Student: How does an antibody grip a site where small alanines and exposed backbone lie among arginines, an aspartate and isoleucines? The target is UPF0235 protein ZRA01_07530 from Betaproteobacteria, and the binder is an Fv.

Target sequence: MSWYAQAADGSLILTLHIQPGARKTEIAGLHGGALKIRLAAPPVDGKANAALLGFLAKTCGVSKSAVELISGDSSRAKRVRLRGADLDRVAGLAGD

Starting Fv: VH: EVTLKESGPALVKPTQTLTLTCTFSGFSLSTEWMFVGWIRQPPGKALEWLANILWNDEKFYNPSLKNRLTISKDTSKNQVVLTMTNMDPVDTATYYCARVTDRGHDVWGQGTMVTVSS VL: DIQMTQSPSSLSASVGDRVTITCLASEDKPFVVAWYQQKPGKAPKLLIYANDILHSGVPSRFSGSGSGTDYTLTISSLQPEDFATYYCQQINNRTVTFGGGTKVEIK

In silico complex, binder last:
């Protein structure tokens, strides 16, 4: 089971498990077929989502406009689309 | 509103080359990550993908048909053209063009029926 | 390339029934699945993308699930307008594959 997959347009779809309210933002390995990410952001309104998308853009080397939340607005289980990201770089995020 | 429409001949003789044009509106292939693709469906049978063309002019073809297919675009006219050589009666089908995004083929034309017979 | 084996090829059901359609991928690769509905004489219409996300305007009685090689479309309570043919689709290495289709007919 893979936490990432290629979509129809060649973009990558990430399956994530989000833990907000952490001391620092970091990737925490795999959690049940999802990439676990701890976020240094409060679990209120859109702040956690904005922090997540910014972190992913920076970590994957793409612009913020290339990162979109496609499901899980109010859930810790989220799906995110990345456009223009390098597949090998993304695949390695789980701590190869 | 996004629309696509297929145009081309309704009847083609065996061995001839089929040329189909997809004319679309409501989006542009100058937009990054925007694709147009072709799919066919023989009467009573399953969908078969033929080709996609990307905004950056990359082209992808069904491997079993790639020697017969050519796809091109004219971004200023909002058109995509598919050429298929050496037509045979088994190629009789409805031919669709569709917009392709990260969601897949999210908007389809109405389709055009192409019959290949003597 | 990856083949998508869709089953059943046809089924008969009554209004109100729960309907389940499956697609099996020939390989476990990192792709997502989309589902389409096609009524006779009409072009296909996107229902589900990214395995389990409803396309805009699609009723919530439709759901998708699955991962790896095993993918499922479920209609929780079949309605008269749901009698149609359903197709799964995947993309791998920019190559598109549709399943063989499942015709859902009135019992």
């Amino acid at each position: 089971m893979s936490w990432y997959a290629q979509a129809a347009d060649g973009s990558l779809i990430l399956t994530l498990h989000i833990q907000p309210g952490a001391r620092k933002t970091e990737i925490a390995g795999l959690h049940g077929g999802a990439l676990k990410i701890r976020l240094a952001a409060p679990p209120v309104d859109g702040k956690a989502n904005a922090a997540l998308l910014g972190f992913l853009a920076k970590t994957c080397g793409v612009s913020k406009s290339a990162v979109e939340l496609i499901s899980g607005d109010s859930s810790r289980a989220k799906r995110v689309r990345l456009r223009g990201a390098d597949l090998d770089r993304v695949a390695g995020l789980a701590g190869d | 509103e996004v629309t696509l429409k297929e145009s081309g001949p309704a009847l083609v003789k065996p061995t001839q080359t089929l040329t189909l044009t997809c004319t679309f509106s409501g989006f542009s292939l100058s937009t990054e990550w925007m694709f147009v693709g072709w799919i066919r469906q023989p009467p009573g049978k399953a969908l078969e993908w033929l080709a996609n063309i990307l905004w950056n002019d990359e082209k992808f073809y069904n491997p079993s048909l790639k020697n017969r297919l050519t796809i091109s675009k004219d971004t200023s006219k909002n058109q995509v053209v598919l050429t298929m050589t050496n037509m045979d009666p088994v190629d009789t089908a409805t031919y669709y063009c569709a917009r392709v995004t990260d969601r897949g083929h999210d908007v389809w034309g109405q389709g055009t029926m192409v019959t290949v017979s003597s | 390339d990856i083949q998508m084996t869709q089953s059943p090829s046809s089924l008969s059901a009554s209004v109100g029934d729960r309907v389940t359609i499956t697609c099996l991928a020939s390989e476990d690769k990192p792709f997502v699945v989309a589902w389409y509905q096609q009524k006779p004489g009409k072009a296909p219409k996107l229902l589900i993308y990214a395995n389990d996300i409803l396309h805009s305007g699609v009723p919530s009685r439709f759901s998708g699930s699955g991962s790896g090689t095993d993918y499922t479309l479920t209609i929780s309570s079949l309605q008269p307008e749901d009698f149609a043919t359903y197709y799964c689709q995947q993309i791998n290495n920019r190559t598109v594959t549709f399943g063989g289709g499942t015709k859902v007919e009135i019992k």

Tutor: It has to match shape and charge together. All structures and binding effects discussed here are predictions, and none is measured. HC and LC mark the binder's heavy and light chains, numbered sequentially along each chain. Each variant is compared with the template, the best design so far.

Student: LC N93, in CDR-L3, only grazes target Q6. Is LC N93V tolerated without loss of affinity?

Tutor: Yes, and predicted affinity even improves, so this becomes the template. Valine rests against target Q6, D9 and G10, and its backbone hydrogen-bonds to that of target A7. LC N92 also gains contact with target Q6. The branched valine may favor an extended backbone suited to pairing with the target's strand.

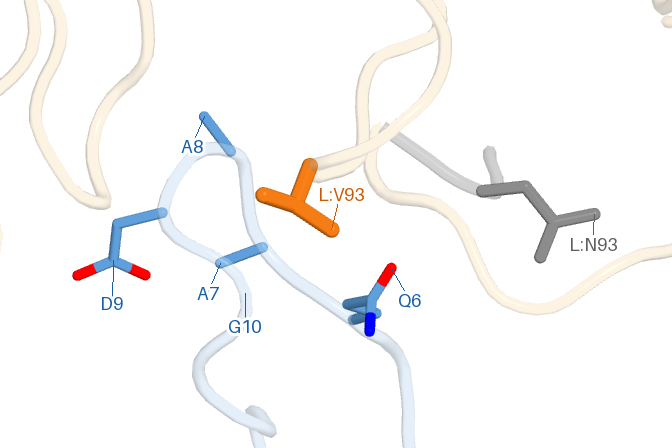
LC N93V, with the old side chain overlaid in gray, the new one in orange, and target Q6 through G10 in blue. In every panel, a dashed line is a polar contact in that particular model; the discussion ignores those that don't recur across predictions.

Student: HC D102, in CDR-H3, forms a salt bridge with target R81 but lies near the like-charged target D9. I claim HC D102H and the template bind about equally. True or false?

Tutor: True, as modelled, and the template stays. Histidine still lies against target R81, and HC W33 gains contact with target S11. Losing the salt bridge may be offset by relieving the repulsion.

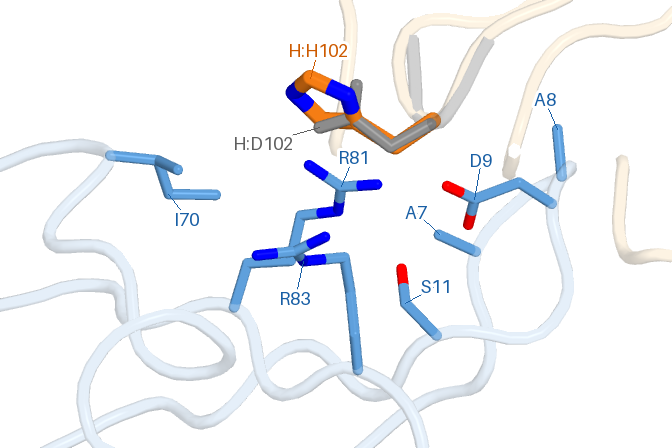
HC D102H with target D9, S11, R81 and R83.

Student: LC V32, in CDR-L1, lightly touches target A5, Q6, A7 and I13. How does LC V32F compare with the template?

Tutor: It falls far short in predicted affinity, and no reliable pose emerges. There is probably too little room for a ring beside this strand.

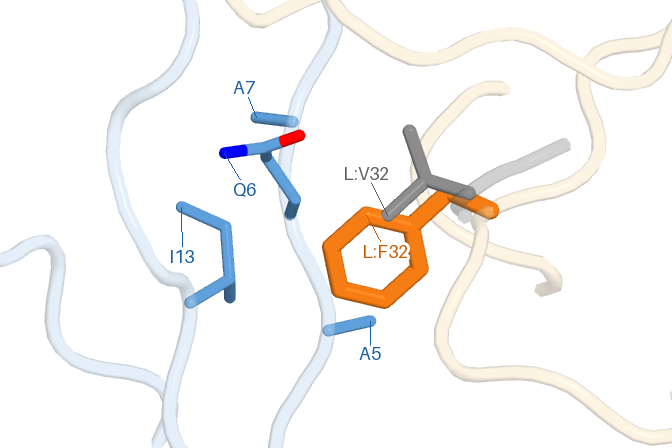
LC V32F with target A5, Q6, A7 and I13.

Student: LC N92, in CDR-L3, sits against target Q6. Is LC N92R tolerated?

Tutor: No, predicted affinity drops sharply, with no dependable pose to inspect. A long, charged side chain may fit poorly where the compact amide sits.

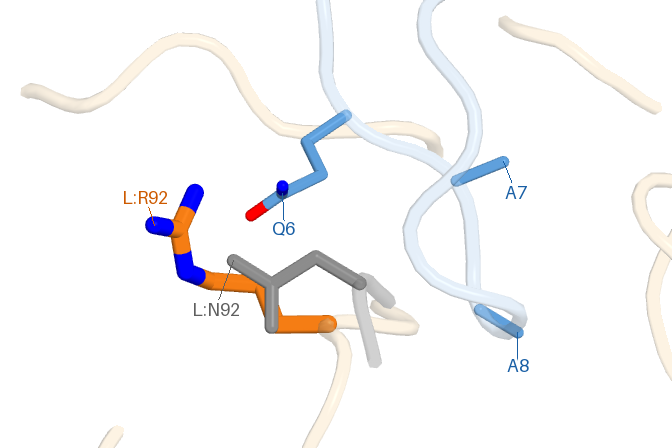
LC N92R with target Q6, A7 and A8.

Student: HC F35, in CDR-H1, covers target A8 and D9. Is it true that HC F35Y binds about as well as the template?

Tutor: No, it is predicted to bind far worse, and its placement is uncertain. Tyrosine adds only a hydroxyl, which may crowd the target loop or be buried without a partner.

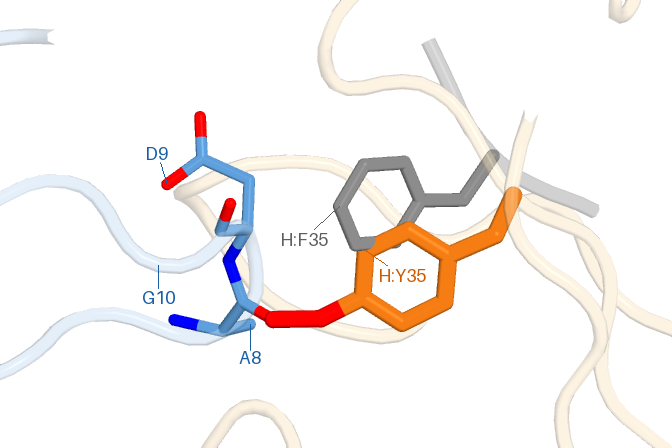
HC F35Y with target A8, D9 and G10.

Student: LC D52, in CDR-L2, makes a salt bridge with target R79. Where does LC D52S stand?

Tutor: Far below the template in computed affinity, without a trustworthy pose. Serine is shorter and neutral, so losing the charge pair is the likely cost.

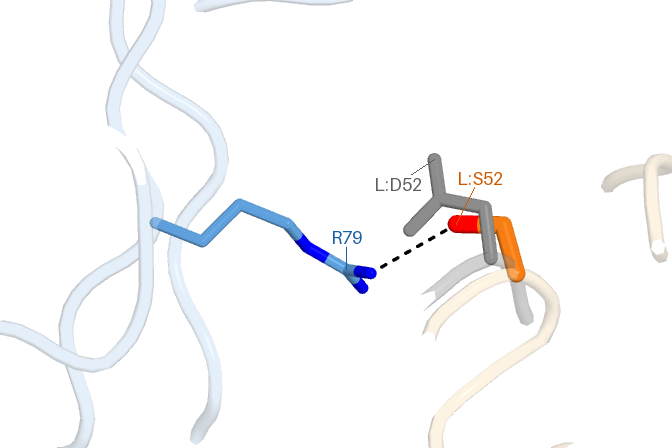
LC D52S with target R79.

Student: Back at LC N92, beside target Q6, is LC N92G tolerated?

Tutor: No, modelled binding is much weaker and the pose is unresolved. Glycine removes the side chain and loosens the backbone. Since arginine also fares badly, asparagine may offer both a suitable size and support for the loop's shape.

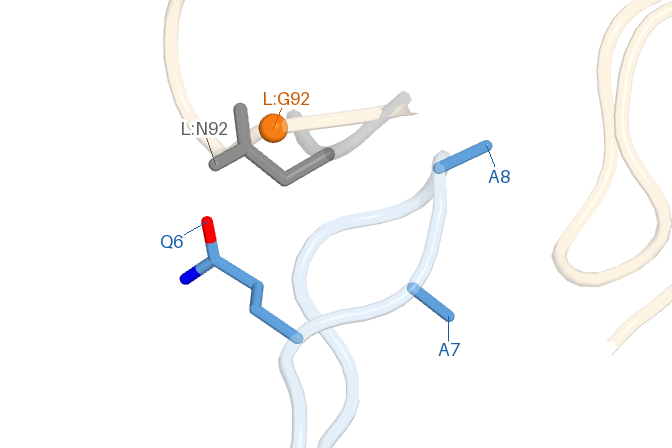
LC N92G laid onto the template's pose, with target Q6, A7 and A8.

Student: LC V32L changes the valine that skims target A5 through A7 and I13. I claim it binds about as well as the template. True or false?

Tutor: False; it is predicted to bind worse, though the drop is smaller than with phenylalanine. No clear pose supports an explanation, but even one extra carbon, or the shifted branch, may be awkward here.

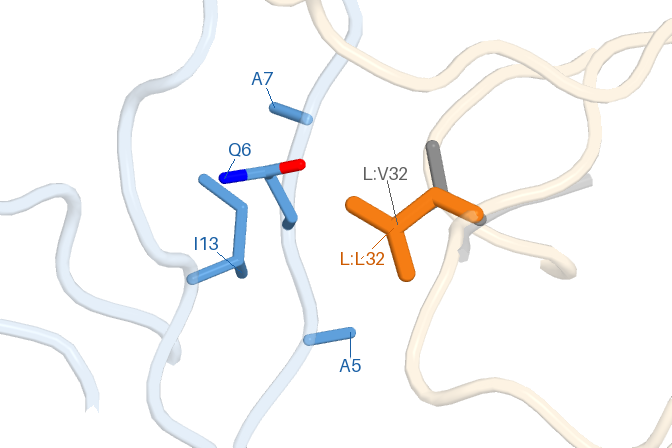
LC V32L with target A5, Q6, A7 and I13.

Student: LC R94, in CDR-L3, has no consistent contact with the target. How does LC R94H compare?

Tutor: It closely matches the template in predicted affinity and is not carried forward. Histidine just brushes target Q6, so neither side chain seems to contribute much.

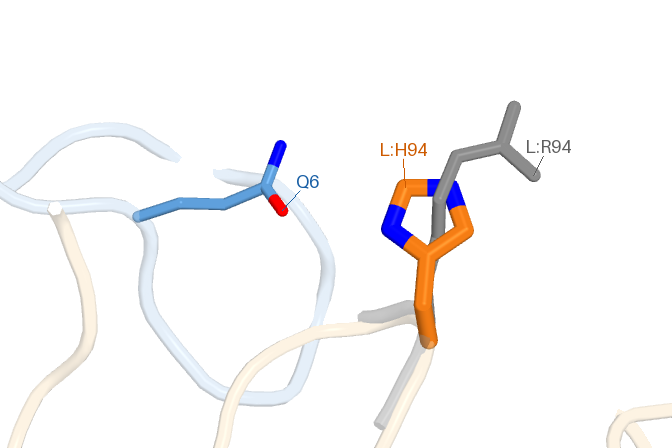
LC R94H with target Q6.

Student: LC I53, in CDR-L2, leans on target I70 and S71. Can LC I53D preserve affinity?

Tutor: No, the predicted loss is large, and no convincing complex forms. Aspartate probably gives up hydrophobic contact with target I70 while placing a charge where shedding water is costly.

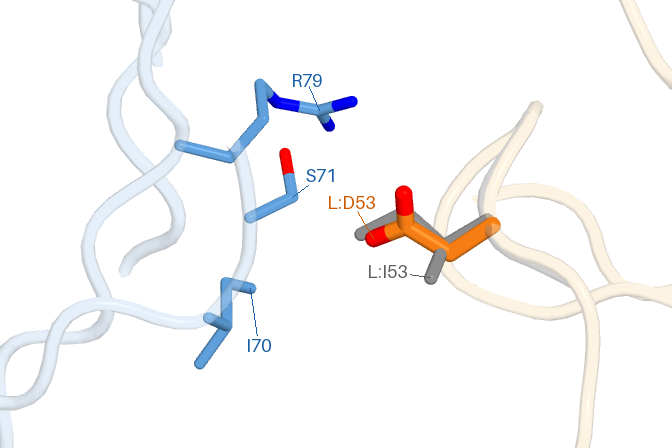
LC I53D laid onto the template's pose, with target I70, S71 and R79.

Student: LC I91, in CDR-L3, contacts target A8. Is it true that LC I91L leaves binding about the same?

Tutor: No, computed binding is far worse, with no settled pose. Leucine has the same volume but branches farther from the backbone, which suggests that shape matters here.

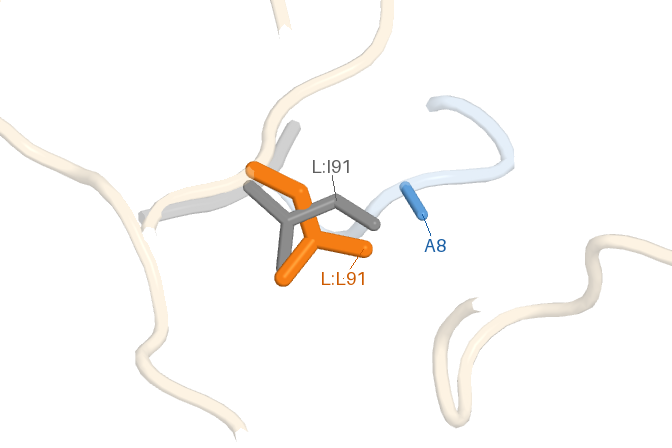
LC I91L with target A8.

Student: How does LC I91N, at that same contact with target A8, compare with the template?

Tutor: It outperforms the template in predicted affinity and replaces it, giving LC I91N/N93V. Asparagine still meets target A8, and HC W33 gains target G84. However, LC N92 loses target Q6, while LC V93 loses target G10 and its backbone bond to target A7. These contacts do not readily explain the gain. Asparagine branches where leucine does, so its smaller, flat, polar end may be what suits this spot.

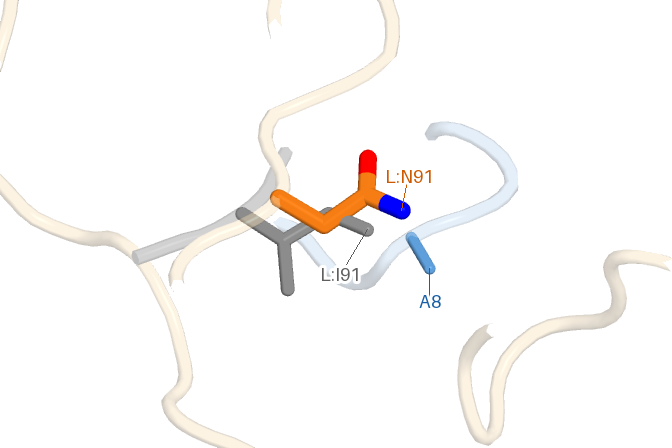
LC I91N with target A8.

Student: In this template, LC V32 rests against target A7. Is LC V32L tolerated in this setting?

Tutor: No, predicted affinity falls steeply, and the pose is unreliable. Leucine loses on both templates, consistent with a space too tight for anything larger than valine.

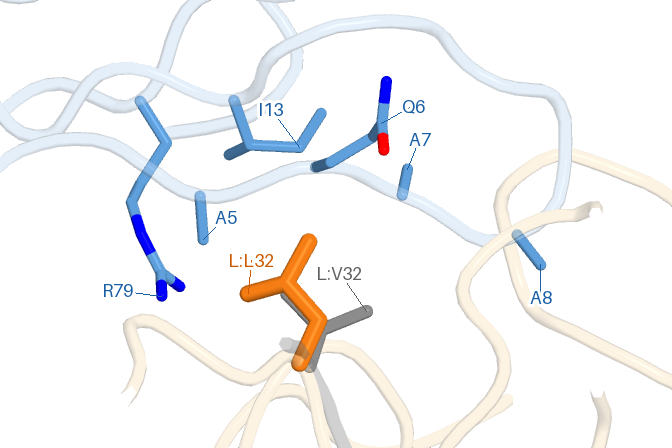
LC V32L with target A5 through A8, I13 and R79.

Student: HC W33, in CDR-H1, spans target D9, R83 and G84. I claim HC W33G and the template bind about equally. True or false?

Tutor: False; the variant is expected to bind worse. Glycine keeps only a faint contact with target D9. The broad indole probably helps by bridging two target loops.

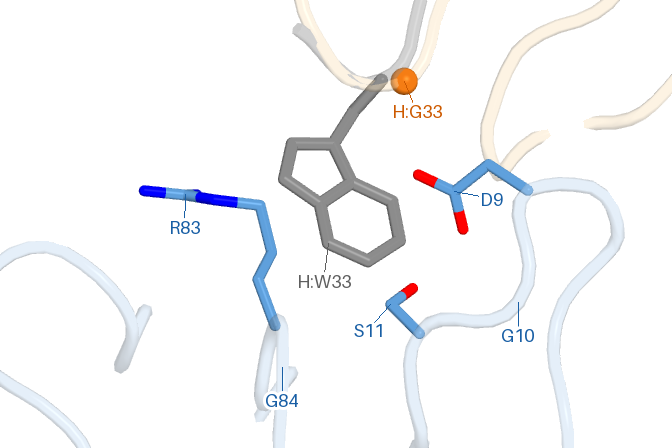
HC W33G with target D9, R83 and G84.

Student: HC G104, in CDR-H3, just reaches target A8. How does HC G104M fare?

Tutor: It falls far short of the template in modelled affinity, with no credible pose. Methionine may crowd target A8, or the binder loop may need a backbone shape that glycine adopts more easily.

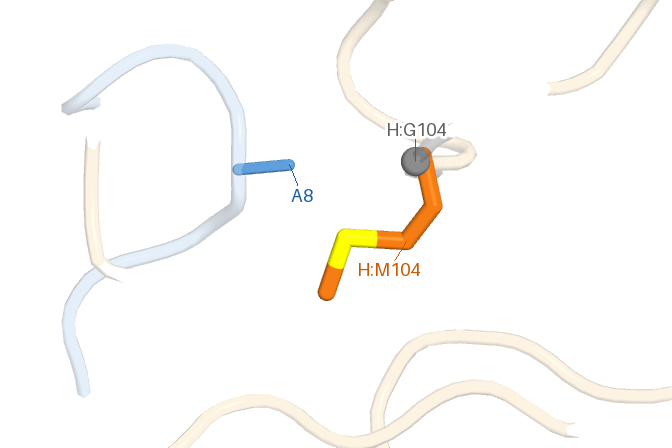
HC G104M laid onto the template's pose, with target A8.

Student: LC D52 still pairs with target R79. Is LC D52R tolerated?

Tutor: No, predicted affinity is much lower, and the binder cannot be placed with confidence. The mutation presumably turns attraction into repulsion. Together with the serine result, it points to a need for negative charge here.

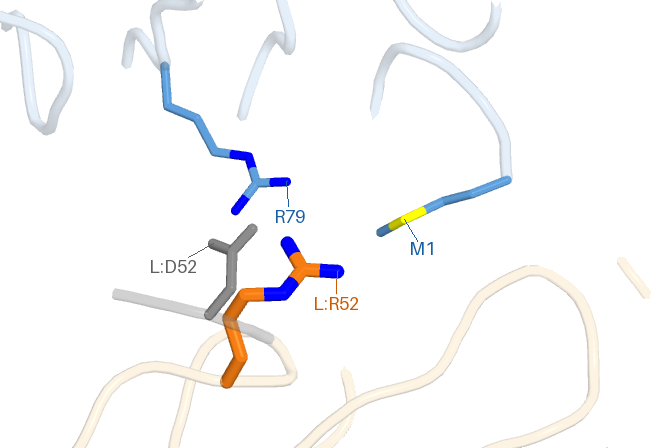
LC D52R with target M1 and R79.

Student: LC V96, in CDR-L3, makes no lasting target contact. Is it true that LC V96H binds about as well as the template?

Tutor: No, it is predicted to bind far better and becomes the template. Histidine reaches target A8. LC N92 regains target Q6, while LC V93 regains target G10 and makes a backbone hydrogen bond to target Q6. The ring probably fills space that valine leaves empty and steadies CDR-L3.

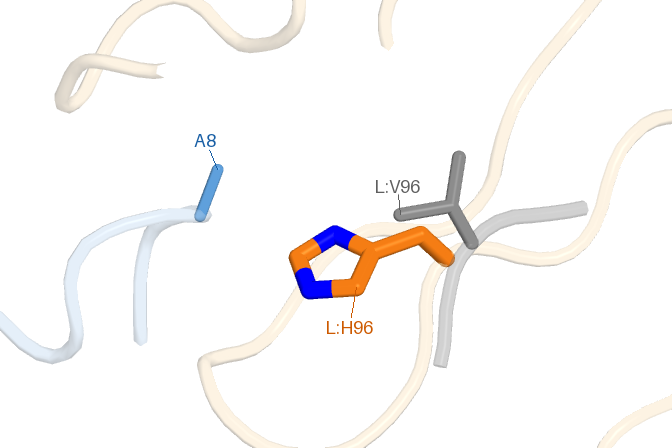
LC V96H with target A8.

Student: Which design ranks highest overall?

Tutor: LC I91N/N93V/V96H, which has a confidently modelled interface and is predicted to bind far better than the starting Fv.

Its sequence: VH: EVTLKESGPALVKPTQTLTLTCTFSGFSLSTEWMFVGWIRQPPGKALEWLANILWNDEKFYNPSLKNRLTISKDTSKNQVVLTMTNMDPVDTATYYCARVTDRGHDVWGQGTMVTVSS VL: DIQMTQSPSSLSASVGDRVTITCLASEDKPFVVAWYQQKPGKAPKLLIYANDILHSGVPSRFSGSGSGTDYTLTISSLQPEDFATYYCQQNNVRTHTFGGGTKVEIK

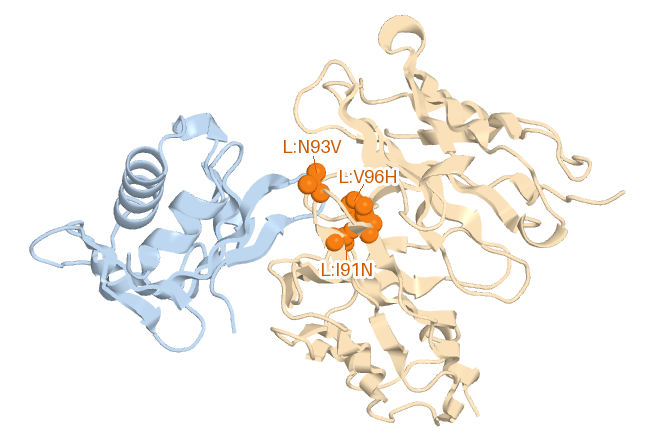
The whole LC I91N/N93V/V96H complex, with the target pale blue, the binder pale orange and the mutated side chains as orange spheres.

Student: What does this target want from a binder?

Tutor: The predictions favor a close fit around target Q6 through G10. CDR-L3 supplies much of it, with asparagine at LC 91 and histidine at LC 96 against target A8, asparagine at LC 92 against target Q6, and valine at LC 93 along the strand and turn. Nearby they favor a compact valine at LC 32, glycine at HC 104, phenylalanine at HC 35 on target D9, and tryptophan at HC 33 reaching target R83 and G84. In CDR-L2, they favor aspartate at LC 52 for target R79 and a hydrophobic isoleucine at LC 53 for target I70.

HC 102 and LC 94 each accept histidine with little predicted change. The predictions argue against extra bulk at LC 32, HC 35 or HC 104, stripping the side chain from HC 33 or LC 92, removing the acid at LC 52, and placing aspartate at LC 53 or arginine at LC 92. Even a swap as mild as isoleucine to leucine at LC 91 can be costly.